Researcher: How does the starting design, an 88-residue minibinder, sit on the Bacillus subtilis HTH-type transcriptional regulator YxaF?

Target: MTSRGDSREKILHTASRLFQLQGYHATGLNQIVKESGAPKGSLYHFFPNGKEELAIEAVTYTGKIVEHLIQQSMDESSDPVEAIQLFIKKTASQFDNTESIKGIPVGLLASETALISEPLRTVCMKVFKSWEAVFARKLMENGFAEEEANQLGTLINSMIEGGIMLSLTNKDKTPLLLIAEQIPVLVRKKG

Starting binder: SDVDLTKDERKKFNKAFDEVMEEYGNKPPTSWEQFDEMLDIFLKKYQKALGKKEPFTDEERADLREAFLIAVDQWHILHNGFFFPKLN

Predicted complex (target, then binder):
Amino acid sequence: MTSRGDSREKILHTASRLFQLQGYHATGLNQIVKESGAPKGSLYHFFPNGKEELAIEAVTYTGKIVEHLIQQSMDESSDPVEAIQLFIKKTASQFDNTESIKGIPVGLLASETALISEPLRTVCMKVFKSWEAVFARKLMENGFAEEEANQLGTLINSMIEGGIMLSLTNKDKTPLLLIAEQIPVLVRKKG
Amino acid sequence: SDVDLTKDERKKFNKAFDEVMEEYGNKPPTSWEQFDEMLDIFLKKYQKALGKKEPFTDEERADLREAFLIAVDQWHILHNGFFFPKLN
């Protein structure tokens, strides 16, 4: 017997997937219900405020996925340069298999909605800041001052998001590899 | 709810997760039924790895289910594209 929690999970997971593949505006609630296999009325039962409410939770969920991926890479090396390069190279490896070249975790939805939805702008901002904080914390643990670590975290996130966009449009990981090559220059240890 | 794990707990979690993935041929689940099947195996492995003699509480199991789904989605993004697996 499937609980109501299972239907909510199916809707949220499906919405997250569709937002990653086709963005906010191209994704309709009817498509989400249909592809989730959930009963038609269950979407509004669980998400009474509709698409925007669902998208806030979907972005939050996707944001946690990526945050954990960054943290995992930071944990694999004590050297922040190596750890940051590892995450970028793992991201780049997505482009080794042409069947894997699709989707953008948050950036597509963020770009679509930042000028038209204050709640979605805010949740996307918080998600990006959470990713930047993971990089910054690794740097601070390795001798960087907080202000510099935060600035580098923002810069690294900016370059990775741009690198994903260029790699997708080129169908080629070279933009991400170029970013990885610049990490040692950008992230210079003090003392 | 998001599950906060210590570094040691995360290491044991990841090892149990990897073992389940290997048991399933290093492929993501293709349905929610298979996801739940994989989760049940994972919970047994993780309980043993923690040295926990008592079963997980209902709240702990719910939190671990969330964490396991995150791990599956994480794994899919790393290997299959910047999107979550389709679960029918």

Modeller: All structures and effects here come from computation, not experiment. The binder's third helix lies across target H13, Y61, I65, H68 and L69. W32, in helix 2, rests on target E9, K10 and H13, while F82 and F84 in the tail loop reach the surfaces around target Q94 and S16, respectively. This design is the current lead.

Researcher: Does D73G/Q74A bind less well than the current lead?

Modeller: No, about as well in the predictions, so the lead stays. In helix 3, glycine gives up D73's hydrogen bonds to target H13 and Y61, and A74 trades target I65 for H68. Binder R10 gains a salt bridge to target D75, which may compensate.

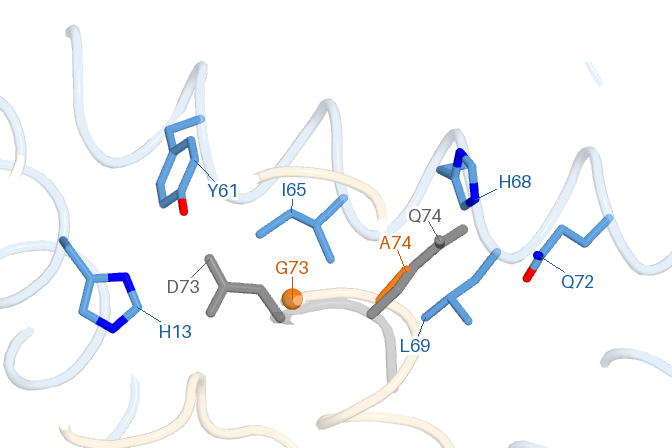
D73G/Q74A near target H13, Y61 and H68, with old side chains gray, new ones orange and target residues blue. Only one of the repeated predictions is pictured each time, with dashes for its possible hydrogen bonds; the text follows the consensus of the predictions, so the two can differ.

Researcher: Should L78Q/G81N be avoided?

Modeller: Yes, predicted binding drops sharply. L78 in helix 3 leans on target L69, and both it and loop residue G81 make backbone hydrogen bonds with target Q94. The variant cannot be placed reliably, so the cause is uncertain; the loop may need glycine's flexibility.

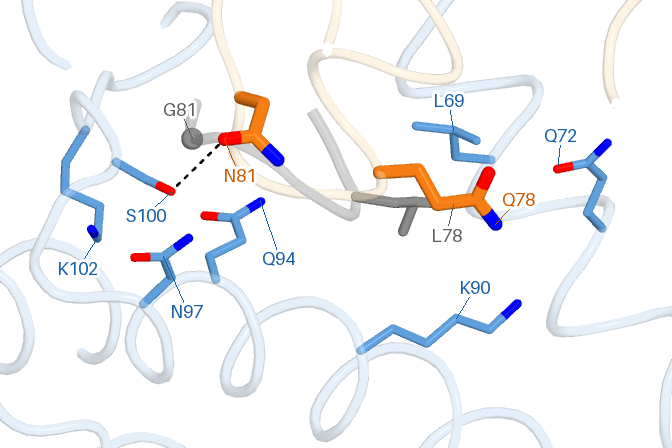
L78Q/G81N with target L69, K90 and Q94.

Researcher: Is F83G/P85I bad news for binding?

Modeller: Yes, modelled binding suffers. In the tail, F83 covers target L21 and K102, whereas glycine only grazes the surface. I85 also sits more loosely on target H13 than proline does. Lost packing plausibly explains the decline.

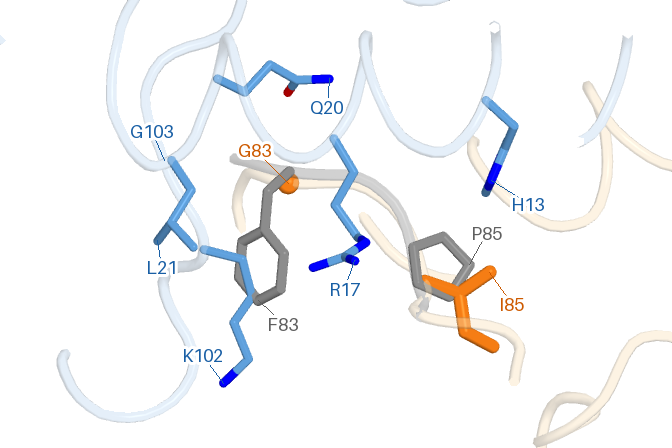
F83G/P85I with target H13, L21 and K102.

Researcher: Is Q74A/L78E a neutral change?

Modeller: No, it brings a large predicted gain and becomes the current lead. A74 again exchanges target I65 for H68, and E78 leaves target L69 for a salt bridge with K90. Binder R10 engages target Q71 and D75, as in the earlier Q74A variant. A smaller side chain may let the helices settle, but neither mutation is tested alone.

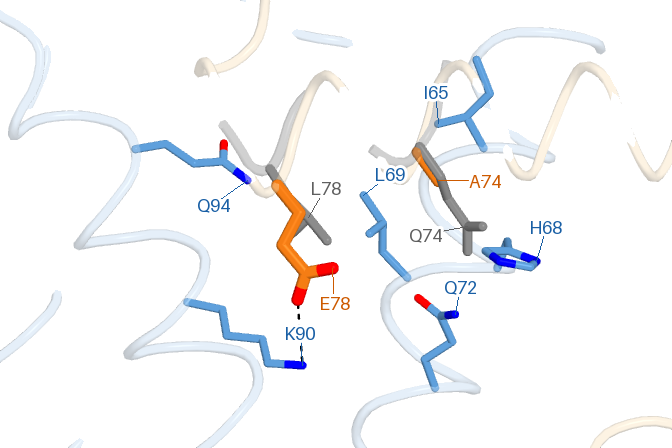
Q74A/L78E with target H68, L69 and K90.

Researcher: Would dropping K7D/F83N mean missing a better binder?

Modeller: No, it is expected to bind about the same. Position 7, in helix 1, loses only a glancing contact with target D75. N83 keeps the tail against target L21 and adds K102, suggesting that an aromatic ring is dispensable there.

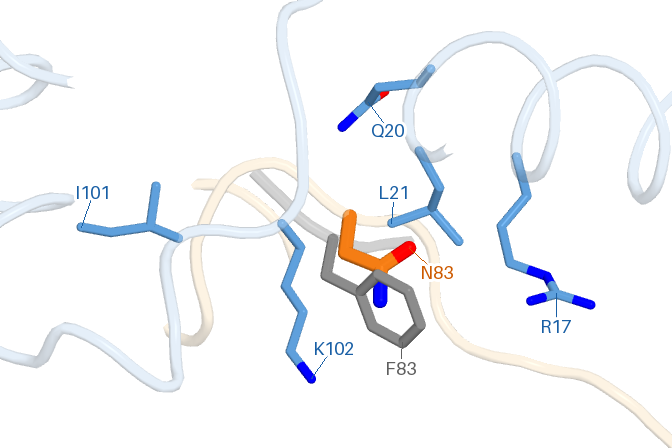
F83N with target L21 and K102.

Researcher: Is R10K/P28E an improvement over the current lead?

Modeller: No, it is a big step backward in predicted binding. In helix 1, K10 keeps the salt bridge to target D75 but loses arginine's packing on Q71. Loop position 28 has no stable target contact either way, though its proline may support the fold. Either mutation could be responsible.

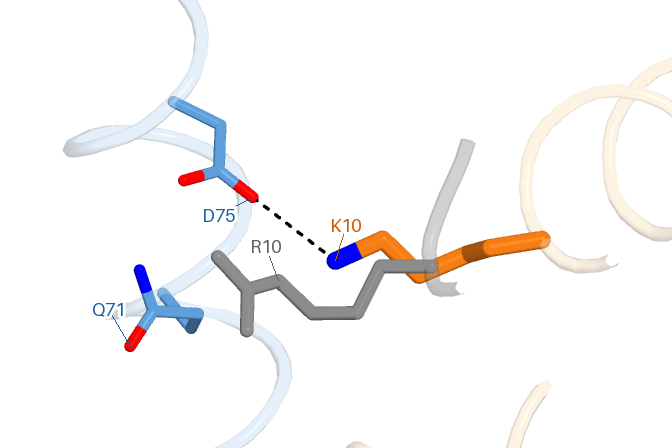
R10K with target Q71 and D75.

Researcher: Does D36N/I77Y bind less well than the current lead?

Modeller: Yes, much less well, as modelled. Position 36, in helix 2, moves from target R4 to M1. In helix 3, Y77 retains target L69, reaches K102 and hydrogen-bonds to Q94, but the binder shifts and its W32 loses target K10 and H13. The bulky tyrosine may be hard to accommodate.

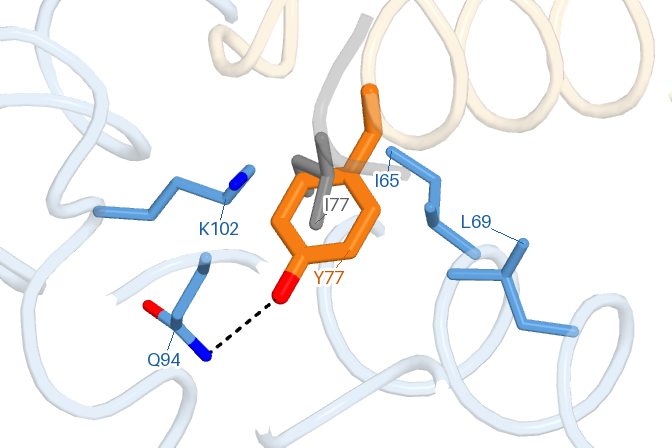
I77Y with target L69, Q94 and K102.

Researcher: Should R10N/I70D be avoided?

Modeller: Yes, computed binding falls steeply, and no dependable arrangement emerges. In the lead, helix 3's I70 nestles among target Y61, K64, I65 and H68, where burying a charge would probably be costly. Asparagine also cannot reproduce R10's salt bridge to target D75.

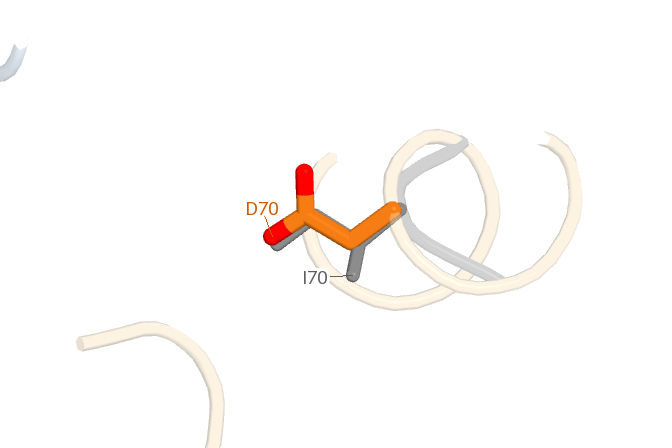
I70D, with the old binder laid onto the new pose and no target residue near enough to draw.

Researcher: Is F84L/P85I bad news for binding?

Modeller: No, predicted binding rises slightly, making this the current lead. L84 keeps phenylalanine's contacts with target S16, R17 and I65, adding Y61 and a backbone hydrogen bond to Q20. Position 85 still only brushes target H13 and R17. Leucine may fit a little better, though the mutations are not separated.

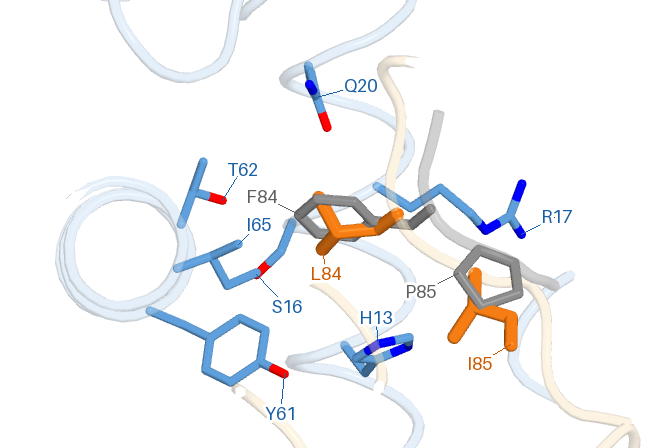
F84L/P85I with target S16, R17, Q20 and Y61.

Researcher: Is E78L/F82S neutral as far as binding goes?

Modeller: Yes, roughly neutral by prediction, so the lead stands. L78 replaces the salt bridge to target K90 with packing. S82 loses phenylalanine's contacts with target Q94 and P105, at surprisingly little net cost. New packing, including binder I77 on target Q94, may offset that.

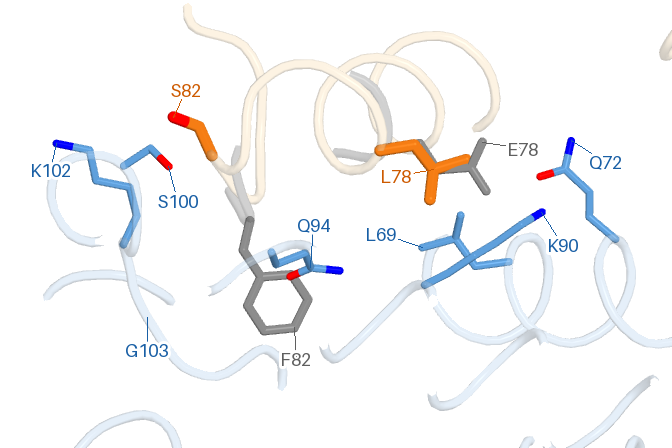
E78L/F82S with target K90, Q94 and K102.

Researcher: Would dropping W32D/D73Y mean missing a better binder?

Modeller: No, drop it; expected binding declines greatly. D32 swaps tryptophan's broad packing for a salt bridge to target K10 and sits near the like-charged target D6. Y73 keeps a hydrogen bond to target H13 but loses the one to Y61. The binder shifts, perhaps because one site loses bulk while the other gains it.

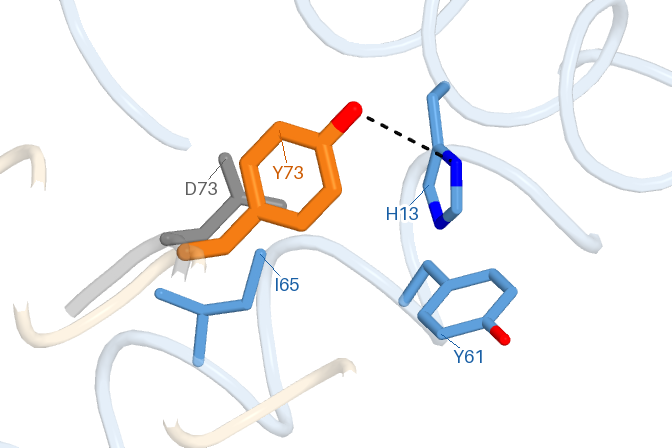
D73Y with target H13, Y61 and I65.

Researcher: Is V3K/D40W an improvement over the current lead?

Modeller: No, its predicted binding is on par. In the opening loop, K3 loses valine's faint contact with target E67. W40, in helix 2, reaches target T2, where aspartate has no steady partner. Such peripheral contacts seem to matter little.

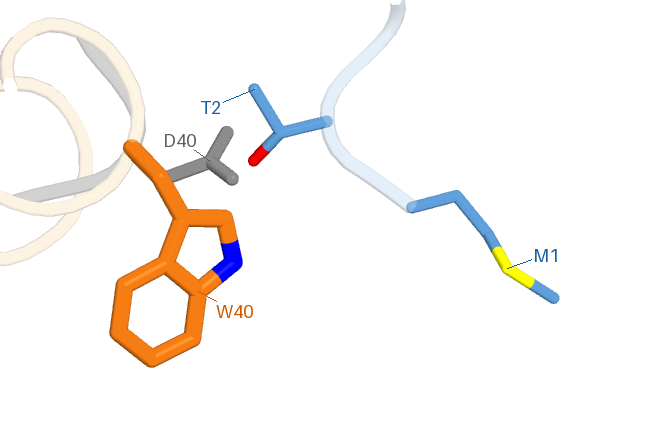
D40W with target M1 and T2.

Researcher: Does D2Y/E78L bind less well than the current lead?

Modeller: No, it is predicted to bind better and takes the lead. In the opening loop, Y2 gives up a hydrogen bond to target H68 but spreads across H68, Q71 and Q72. The restored L78 lies against target L69 and K90 without the salt bridge. Broader packing may explain the gain, but E78L's earlier pairing with F82S does not isolate either mutation.

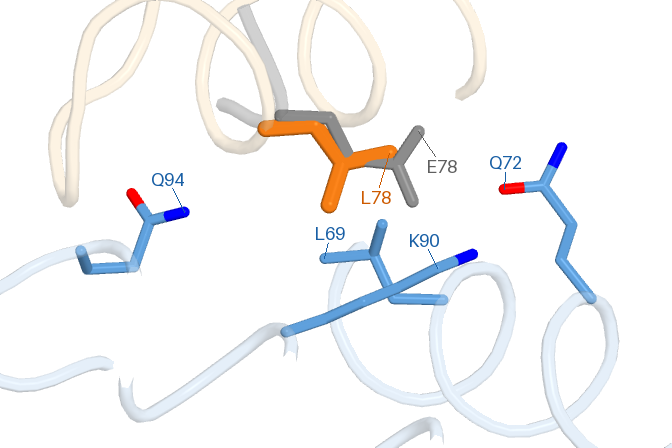
E78L with target L69, Q72 and K90.

Researcher: Should L69I/G81T be avoided?

Modeller: Yes, modelled binding drops heavily. At binder position 69, in helix 3, isoleucine still touches target Y61 but loses the backbone hydrogen bond to it and the packing on H13. T81 replaces glycine's light contacts with a backbone hydrogen bond to target K102, yet the binder shifts and its D73 loses the bond to target H13. Branching close to the backbone may suit neither site.

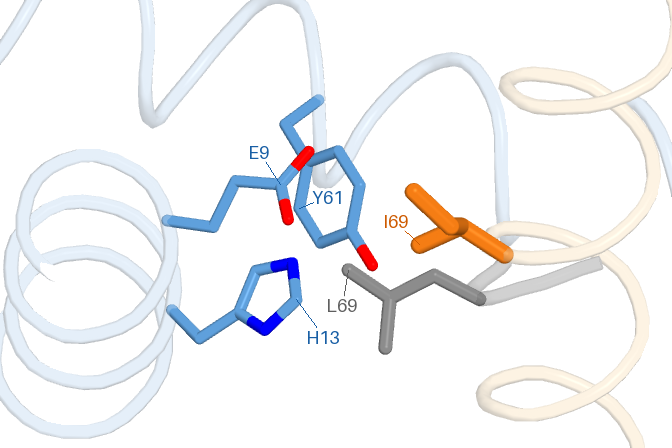
L69I with target E9, H13 and Y61.

Researcher: Is E66S/I70L bad news for binding?

Modeller: Yes, predicted binding suffers. Both sit in helix 3: serine removes E66's salt bridge to target K64, and L70 keeps target Y61, K64 and I65 but loses H68. Either loss could contribute.

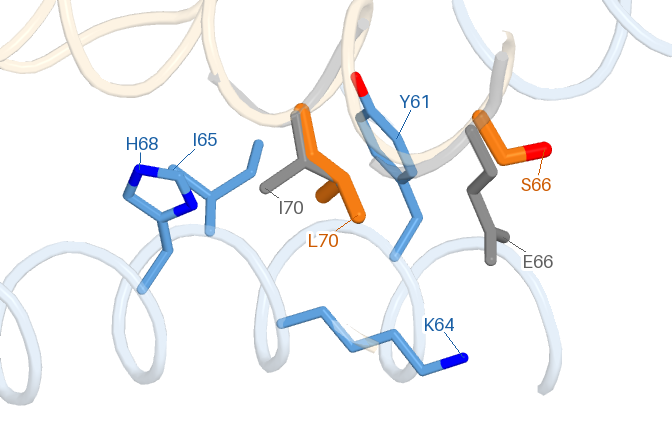
E66S/I70L with target Y61, K64, I65 and H68.

Researcher: Which design comes out best overall?

Modeller: The one carrying D2Y/Q74A/F84L/P85I, with position 78 back at leucine. It is predicted to bind far better than the start, with a confidently modelled interface.

Final binder: SYVDLTKDERKKFNKAFDEVMEEYGNKPPTSWEQFDEMLDIFLKKYQKALGKKEPFTDEERADLREAFLIAVDAWHILHNGFFLIKLN

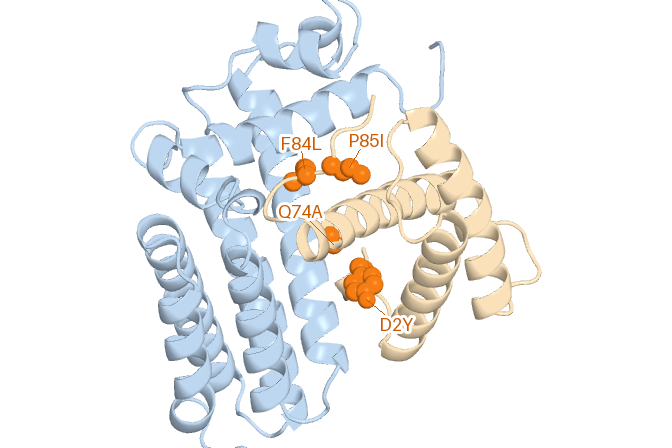
The final complex, with the target pale blue, the binder pale orange and side chains that differ from the start as orange spheres.

Researcher: What does this target want from a binder?

Modeller: The mutations come in pairs, so individual preferences are inferences. The predictions favor a third helix with hydrophobic L69 and I70 against target Y61, a small A74 beside target H68, and E66 pairing with target K64. D73 supplies hydrogen bonds to target H13 and Y61, although glycine is tolerated alongside Q74A. Position 78 can meet target K90 with either leucine or glutamate.

Around that helix, they favor W32's broad ring on target K10 and H13, R10 spanning target Q71 and D75, and aromatic Y2 over target H68. In the tail, they favor keeping G81 and a hydrophobic residue at 84, while serine at 82 and asparagine at 83 appear tolerable.

The variants predicted to fare worst put charge at 32 or 70, add bulk at 73 or 77, or replace R10 or G81. A new hydrogen bond or salt bridge does not rescue those in which the binder shifts.